A tryptophan sits on a strand of the target, a CdiI C-terminal domain-containing protein from Gammaproteobacteria, amid a mix of aromatic and charged side chains. The binder facing this surface is a nanobody. All structures and binding outcomes here are computer predictions, and none comes from an experiment.

Target sequence: MKVTCKTNKIGENFSAETASRLKRYISIGDDELEIEIGKEYVVYGIELWDNSPWLYICAEPYDEYPKPFALDFFEISDKKLSSHWILKSKETHNNKNKTQFVFQEWAEDDSFYENLVNEDQTCITIFNRYKKLIDTE

Starting nanobody: DVQLVESGGGLVQAGGSLRLSCAASGFTFRNWDMYWGRQAPGKGREWVSGINIDGSYTYYADSVKGRFTISRDNAKNTLYLQMNNLKPEDTALYYCARRLFPSSDDIYWGQGTQVTVSS

This is the structural model for those sequences.
Amino acid sequence: MKVTCKTNKIGENFSAETASRLKRYISIGDDELEIEIGKEYVVYGIELWDNSPWLYICAEPYDEYPKPFALDFFEISDKKLSSHWILKSKETHNNKNKTQFVFQEWAEDDSFYENLVNEDQTCITIFNRYKKLIDTE
Amino acid sequence: DVQLVESGGGLVQAGGSLRLSCAASGFTFRNWDMYWGRQAPGKGREWVSGINIDGSYTYYADSVKGRFTISRDNAKNTLYLQMNNLKPEDTALYYCARRLFPSSDDIYWGQGTQVTVSS
């Protein structure tokens, strides 16, 4: 799956409802996101939360972990889902569902992504292997 | 183990200032966006301010814009909130938080520090 950035900030092309929803997530402030308009990105995972899809992408090619960005900033340029993803759905303690389409080690370990961001070498090695596999699909 | 320990709360008169600190440990602080939230008595928790990993990007709730300043020191694993021109409606328990993703289950909250603003 690949996406192309169509905008990197919340602007007039978003509905008021969409803009309000995105602003609840502080990591998306009033300034430009770290994605480039017109650039194509490989999607390494999808998380569905609050009826909204979030895409895990590496904004820079040397990134050791992908970051989640709202689909609202992109157009889908390759609709094919990765053959390396499995579905995981989990009810949260707030009785809401979190649904992920991610590779097996990520789906089966609730701590995988946190350990990856914390620079765990095993998790980095696993992510880099899947990154290579997914990049060549 | 992840720990977020807030300090710097207290009693202050309206118009006064406080500086909150959050000491972080048990995770790679420099790789995490950090946040302040607050909860007034009998109300839900609300976001106050946020800061990205290098401090190049900041967020403020409308109610605190121009009065509060978030900052971080990645060398000291510490998050700060400078609160100026405090109002009685700022009275709340203030929490440091680590958030990586939109799901509320991926938020780690500290224990909080009480801020009380007298009129």

Numbering runs sequentially along each chain, without an antibody scheme. Each trial is made from, and compared with, the parent sequence, meaning the best design so far.

Q: Binder Arg99, in CDR3, only grazes target Arg24 and Tyr25. What does Arg99→Lys do?

A: Predicted binding is essentially unchanged, and the parent sequence stays. Lys99 hydrogen-bonds to the backbone of target Tyr25, suggesting that one long, positive side chain can stand in for another.

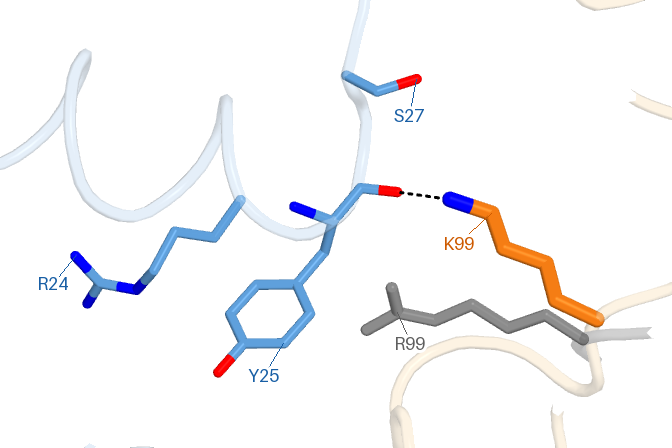
Arg99→Lys beside target Arg24, Tyr25 and Ser27, with the old side chain gray, the new one orange and target residues blue. These views use one predicted model apiece and draw its polar contacts as dashes; a bond that most other predictions lack is treated as absent in the text.

Q: Asp105, in CDR3, rests against target Thr92 and hydrogen-bonds to target His93. How does Asp105→His fare?

A: It is a predicted loss and is dropped. The binder shifts, and His105 meets target Tyr25, Glu47 and Trp49, hydrogen-bonding to the glutamate. Binder Pro102 and Ser103 lose touch with that tryptophan, which may outweigh the new contacts.

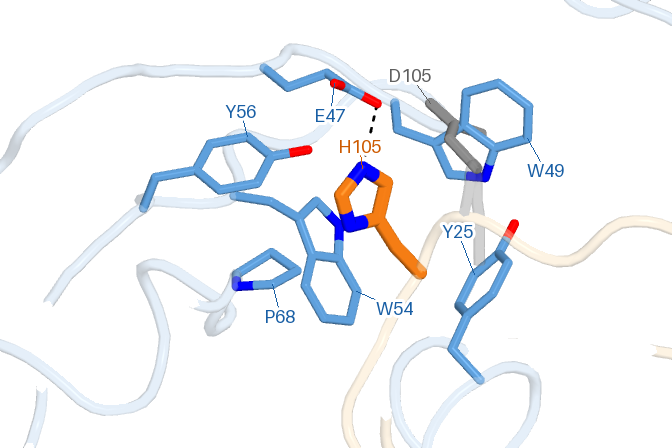
Asp105→His near target Tyr25, Glu47 and Trp49, with the old binder laid onto the new pose.

Q: Ser103, in CDR3, lies against target Trp49 and Lys98. What follows from Ser103→Leu?

A: The substitution is predicted to boost binding and enters the parent sequence. The binder repositions, with Leu103 nestled among target Tyr25, Glu47, Trp49, Trp54 and Pro68. Covering this largely hydrophobic patch probably more than repays the contacts that binder Leu100 and Pro102 give up.

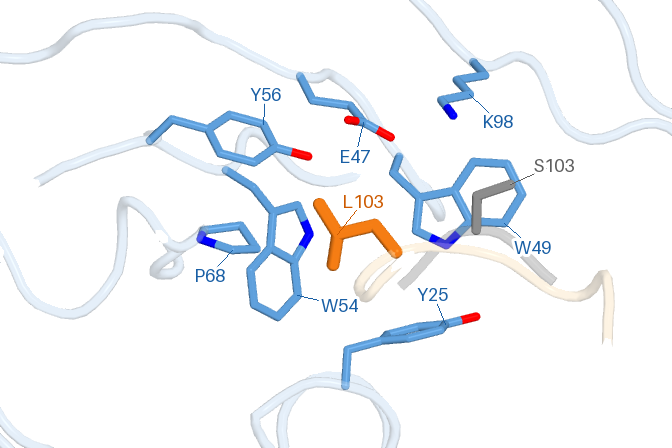
Ser103→Leu among target Tyr25, Glu47, Trp49, Trp54 and Pro68.

Q: Gly50, in CDR2, has no stable partner, while Leu103 occupies that aromatic patch. What about Gly50→Ser/Leu103→His?

A: The predicted loss is large, and neither is kept. Ser50 hydrogen-bonds to the backbone of target Ser27. His103 bonds to target Glu47 but leaves target Tyr25. A polar ring may suit the patch poorly, though this trial cannot separate the two substitutions.

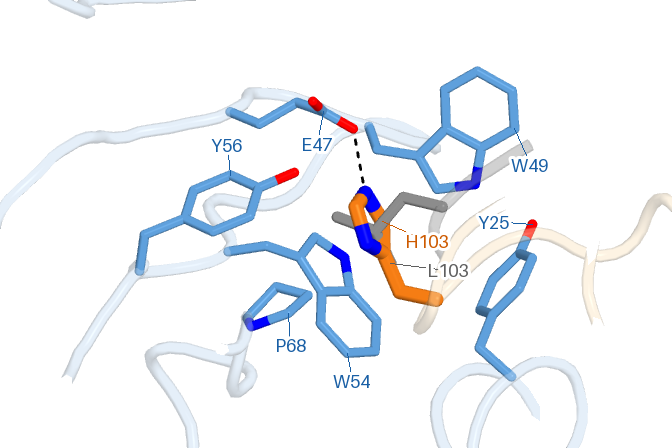
Leu103→His with target Tyr25, Glu47, Trp49 and Trp54.

Q: Thr28, in CDR1, hydrogen-bonds with target Asn118 and touches both it and target Glu119. Does Thr28→Ser matter?

A: It is predicted to diminish binding, so threonine stays. Serine preserves the hydrogen bonds but no longer touches target Glu119, so threonine's methyl group probably supplies useful packing.

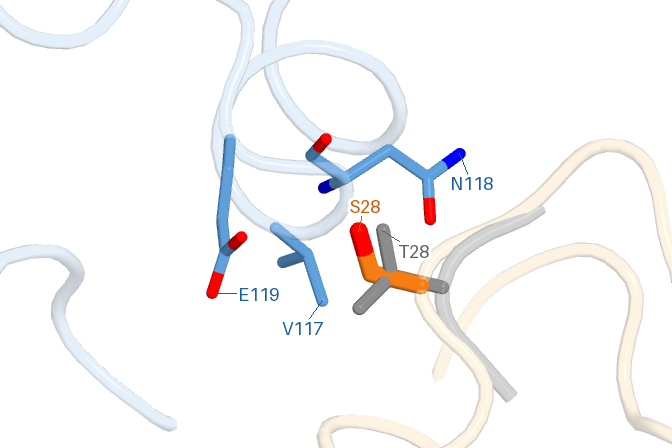
Thr28→Ser beside target Val117, Asn118 and Glu119.

Q: Trp32, in CDR1, covers target Glu114, Val117 and Asn118, hydrogen-bonding to the last. Tyr57, in CDR2, meets target Ile28, Asp31 and Glu32, bonding to that glutamate's backbone. What comes of Trp32→Tyr/Tyr57→Ser?

A: Predicted binding holds level, and the pair is not adopted. Tyr32 keeps the hydrogen bond but loses target Glu114, while Ser57 merely brushes target Ile28. CDR3 gains some contacts and sheds others. Both substitutions could be neutral, or their effects could cancel.

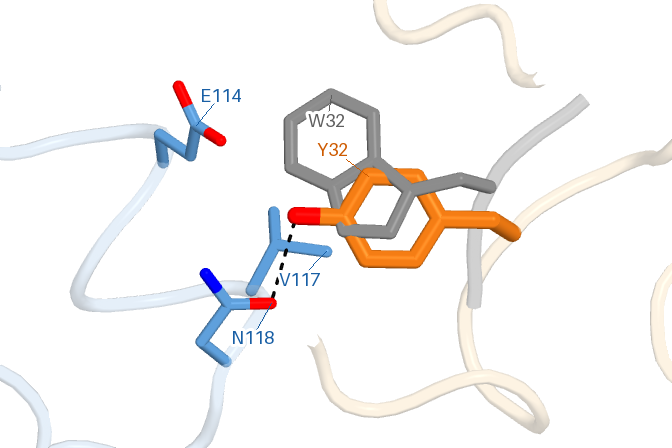
Trp32→Tyr against target Glu114, Val117 and Asn118.

Q: In the present parent sequence, Arg99 hydrogen-bonds to the backbone of target Arg24. How does Arg99→Trp compare?

A: This is a predicted loss, and arginine remains. Trp99 leans on target Tyr25 without the backbone bond, and binder Leu103 and Asp105 lose their contacts with that tyrosine. The bulky ring may disturb its neighbours.

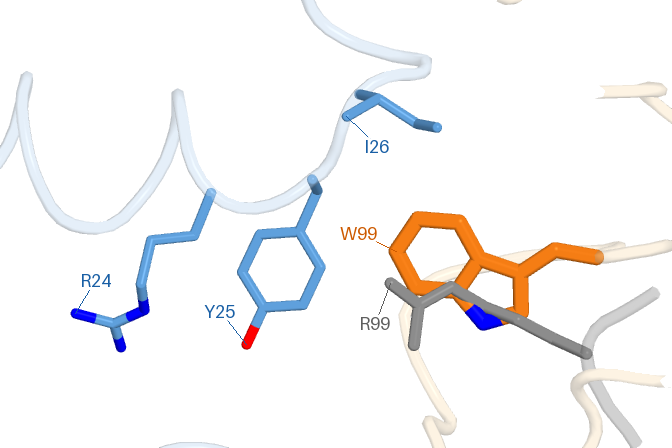
Arg99→Trp near target Arg24, Tyr25 and Ile26.

Q: Asn31, in CDR1, touches target Tyr65 and hydrogen-bonds to target Glu119 and the backbone of target Val117. What happens with Asn31→Tyr?

A: It is predicted to diminish binding sharply and is discarded. The binder cannot be placed reliably, so its new contacts are unknown. Tyrosine may be too large to reproduce asparagine's hydrogen bonds.

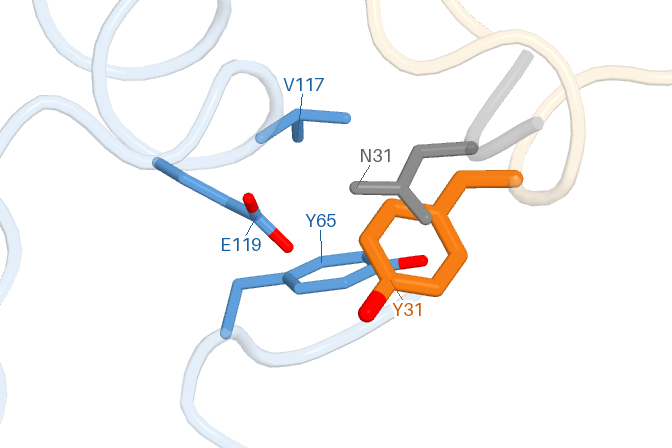
Asn31→Tyr with target Tyr65, Val117 and Glu119.

Q: Tyr59, in CDR2, rests on target Ile28, and Arg99 bonds to the backbone of target Arg24. What is the effect of Tyr59→Leu/Arg99→Thr?

A: A large predicted loss leaves the parent sequence as it is. The binder moves, Leu59 meets target Ile26, and Thr99 finds no lasting partner. Threonine is probably too short to reach the target backbone, but either substitution could contribute.

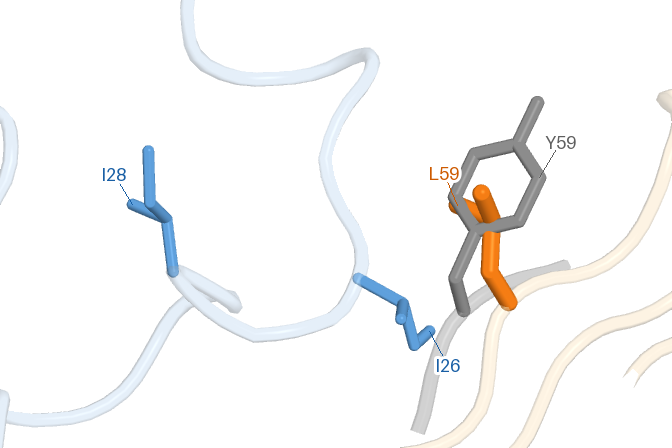
Tyr59→Leu beside target Ile26 and Ile28.

Q: Trp32 spans target Glu114, Val117 and Asn118. What does Trp32→Tyr do alone?

A: It gives a predicted loss, so tryptophan stays. Tyr32 again keeps target Val117 and Asn118 but misses target Glu114, suggesting that the broader ring covers this helix better.

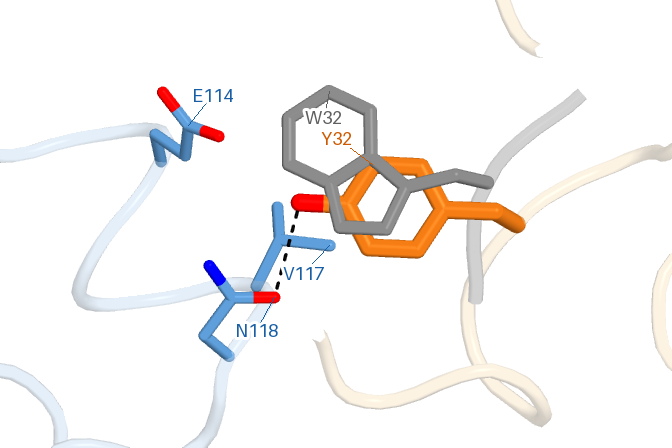
Trp32→Tyr facing target Glu114, Val117 and Asn118.

Q: Tyr57 lies along target Ile28, Asp31 and Glu32, while Arg99 holds the backbone of target Arg24. Where does Tyr57→Ser/Arg99→Gln lead?

A: The pair is predicted to diminish binding and is set aside. Ser57 hydrogen-bonds to target Asp31, but Gln99 makes no consistent contact. The missing charge and backbone bond at 99 are a plausible cause.

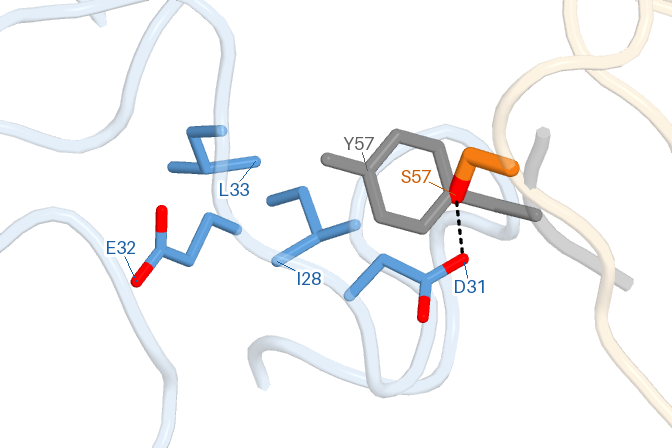
Tyr57→Ser near target Ile28, Asp31 and Glu32.

Q: Gly50 has no regular contact with the target. What changes with Gly50→Phe?

A: Predicted binding stays about the same, and glycine is retained. Phe50 settles against target Ser27, so there seems to be room for a ring, but little reward for placing it against a small polar residue.

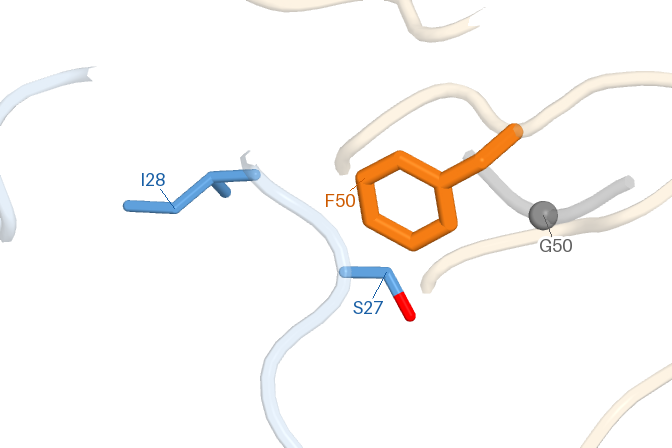
Gly50→Phe beside target Ser27 and Ile28.

Q: Arg98, in CDR3, forms a salt bridge with target Glu114. How does Arg98→Asn turn out?

A: The result is a large predicted loss, and Arg98 stays. Asn98 has no stable target contact, and binder Leu103 and Asp105 let go of target Tyr25. The salt bridge probably helps position the loop as well as attracting the target.

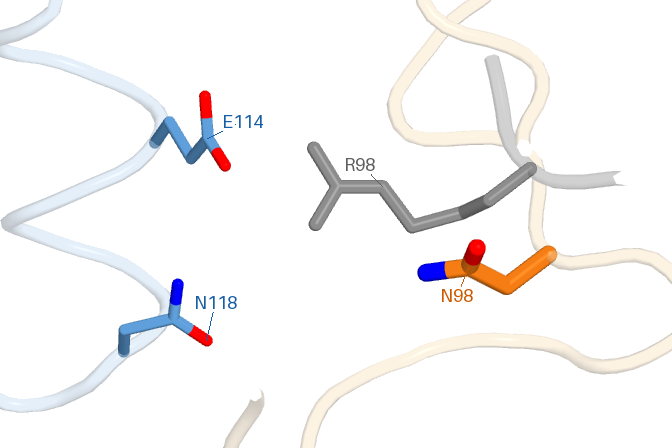
Arg98→Asn with target Glu114 and Asn118.

Q: Trp32 covers target Glu114, Val117 and Asn118, and Leu103 fills the patch around target Trp49. What results from Trp32→His/Leu103→Val?

A: Together they are predicted to diminish binding greatly, and both are dropped. His32 retains only target Val117, and Val103 scarcely reaches target Glu47. Both side chains appear too small, though their shares of the loss are unknown.

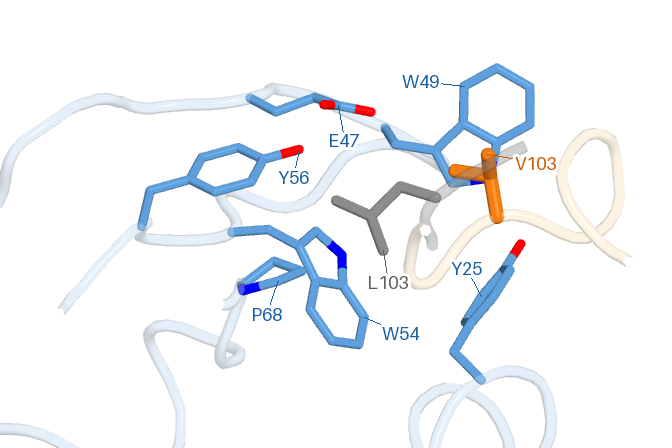
Leu103→Val among target Tyr25, Glu47, Trp49 and Trp54.

Q: Tyr57 touches target Ile28, Asp31 and Glu32 and bonds to the backbone of the last. What does Tyr57→Ser do alone?

A: It brings a predicted gain and joins the parent sequence. Ser57 keeps target Ile28 and Asp31, and binder Asn52 now reaches that isoleucine too. The contacts do not clearly explain the gain, although a smaller residue may fit this loop more easily. The result suggests that Tyr32 and Gln99 each mask this benefit in the earlier pairs.

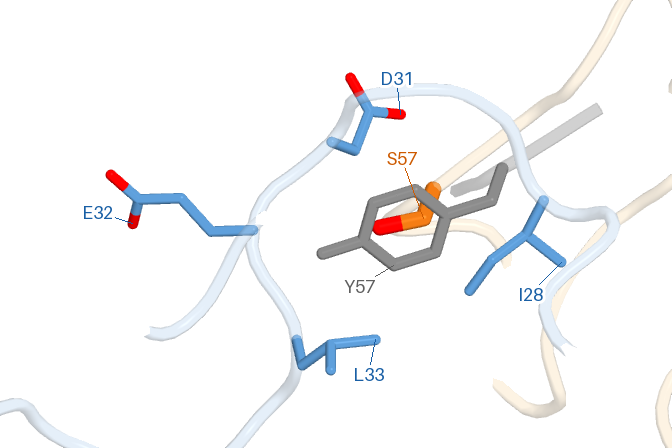
Tyr57→Ser alongside target Ile28, Asp31 and Glu32.

Q: Ile53, in CDR2, only skims target Tyr65 and Lys67, and Phe101, in CDR3, lies against target Glu114. How does Ile53→Asp/Phe101→Thr perform?

A: The pair is predicted to boost binding and is carried forward. Asp53 forms a salt bridge with target Lys67, despite the like charge of target Glu34 nearby, and Thr101 rests on target Tyr113. New hydrogen bonds link binder Tyr59, Leu103 and Tyr108 to target Ser27, Trp49 and Glu114, respectively. Charge pairing and a closer fit may both help, but neither substitution is tested alone.

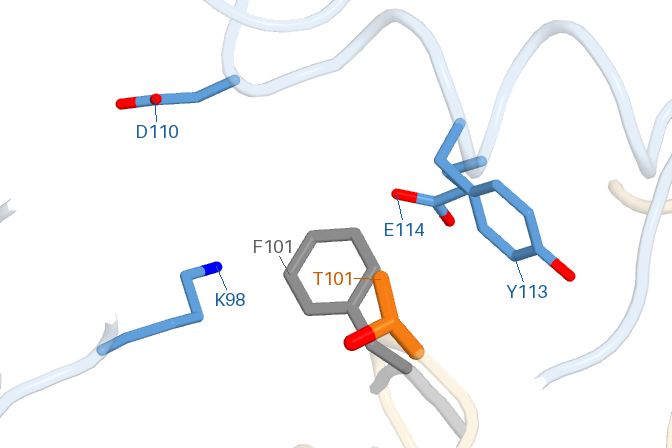
Phe101→Thr near target Tyr113 and Glu114.

The best design overall carries Ile53→Asp/Tyr57→Ser/Phe101→Thr/Ser103→Leu. It shows a large predicted gain over the start, and its interface is modelled with confidence.

Final nanobody: DVQLVESGGGLVQAGGSLRLSCAASGFTFRNWDMYWGRQAPGKGREWVSGINDDGSSTYYADSVKGRFTISRDNAKNTLYLQMNNLKPEDTALYYCARRLTPLSDDIYWGQGTQVTVSS

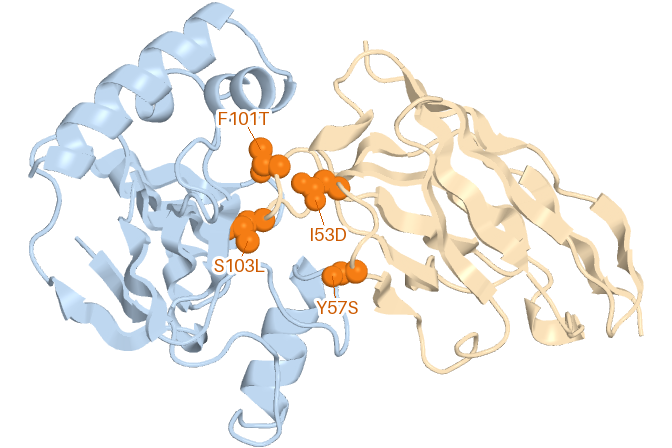
The final complex, with the target pale blue, the binder pale orange and the side chains that differ from the start as orange spheres.

Against this target, the predictions favor a binder that covers both the aromatic patch around target Trp49 and the helix bearing target Glu114 and Asn118. For the patch, they favor a hydrophobic side chain with leucine's reach at binder position 103. Along the helix, they favor threonine at 28, a compact hydrogen-bonding asparagine at 31, a broad tryptophan at 32 and a salt-bridging arginine at 98. Position 99 does best with a long, positive side chain and 57 with a small serine, while Asp53 and Thr101 are favored as a pair.

The predictions argue against smaller rings at 32, tyrosine at 31, histidine at 105 and removing the charge at 98 or 99. Histidine and valine at 103 also look unfavorable, though both appear only in paired substitutions, and added bulk at 50 brings no predicted benefit.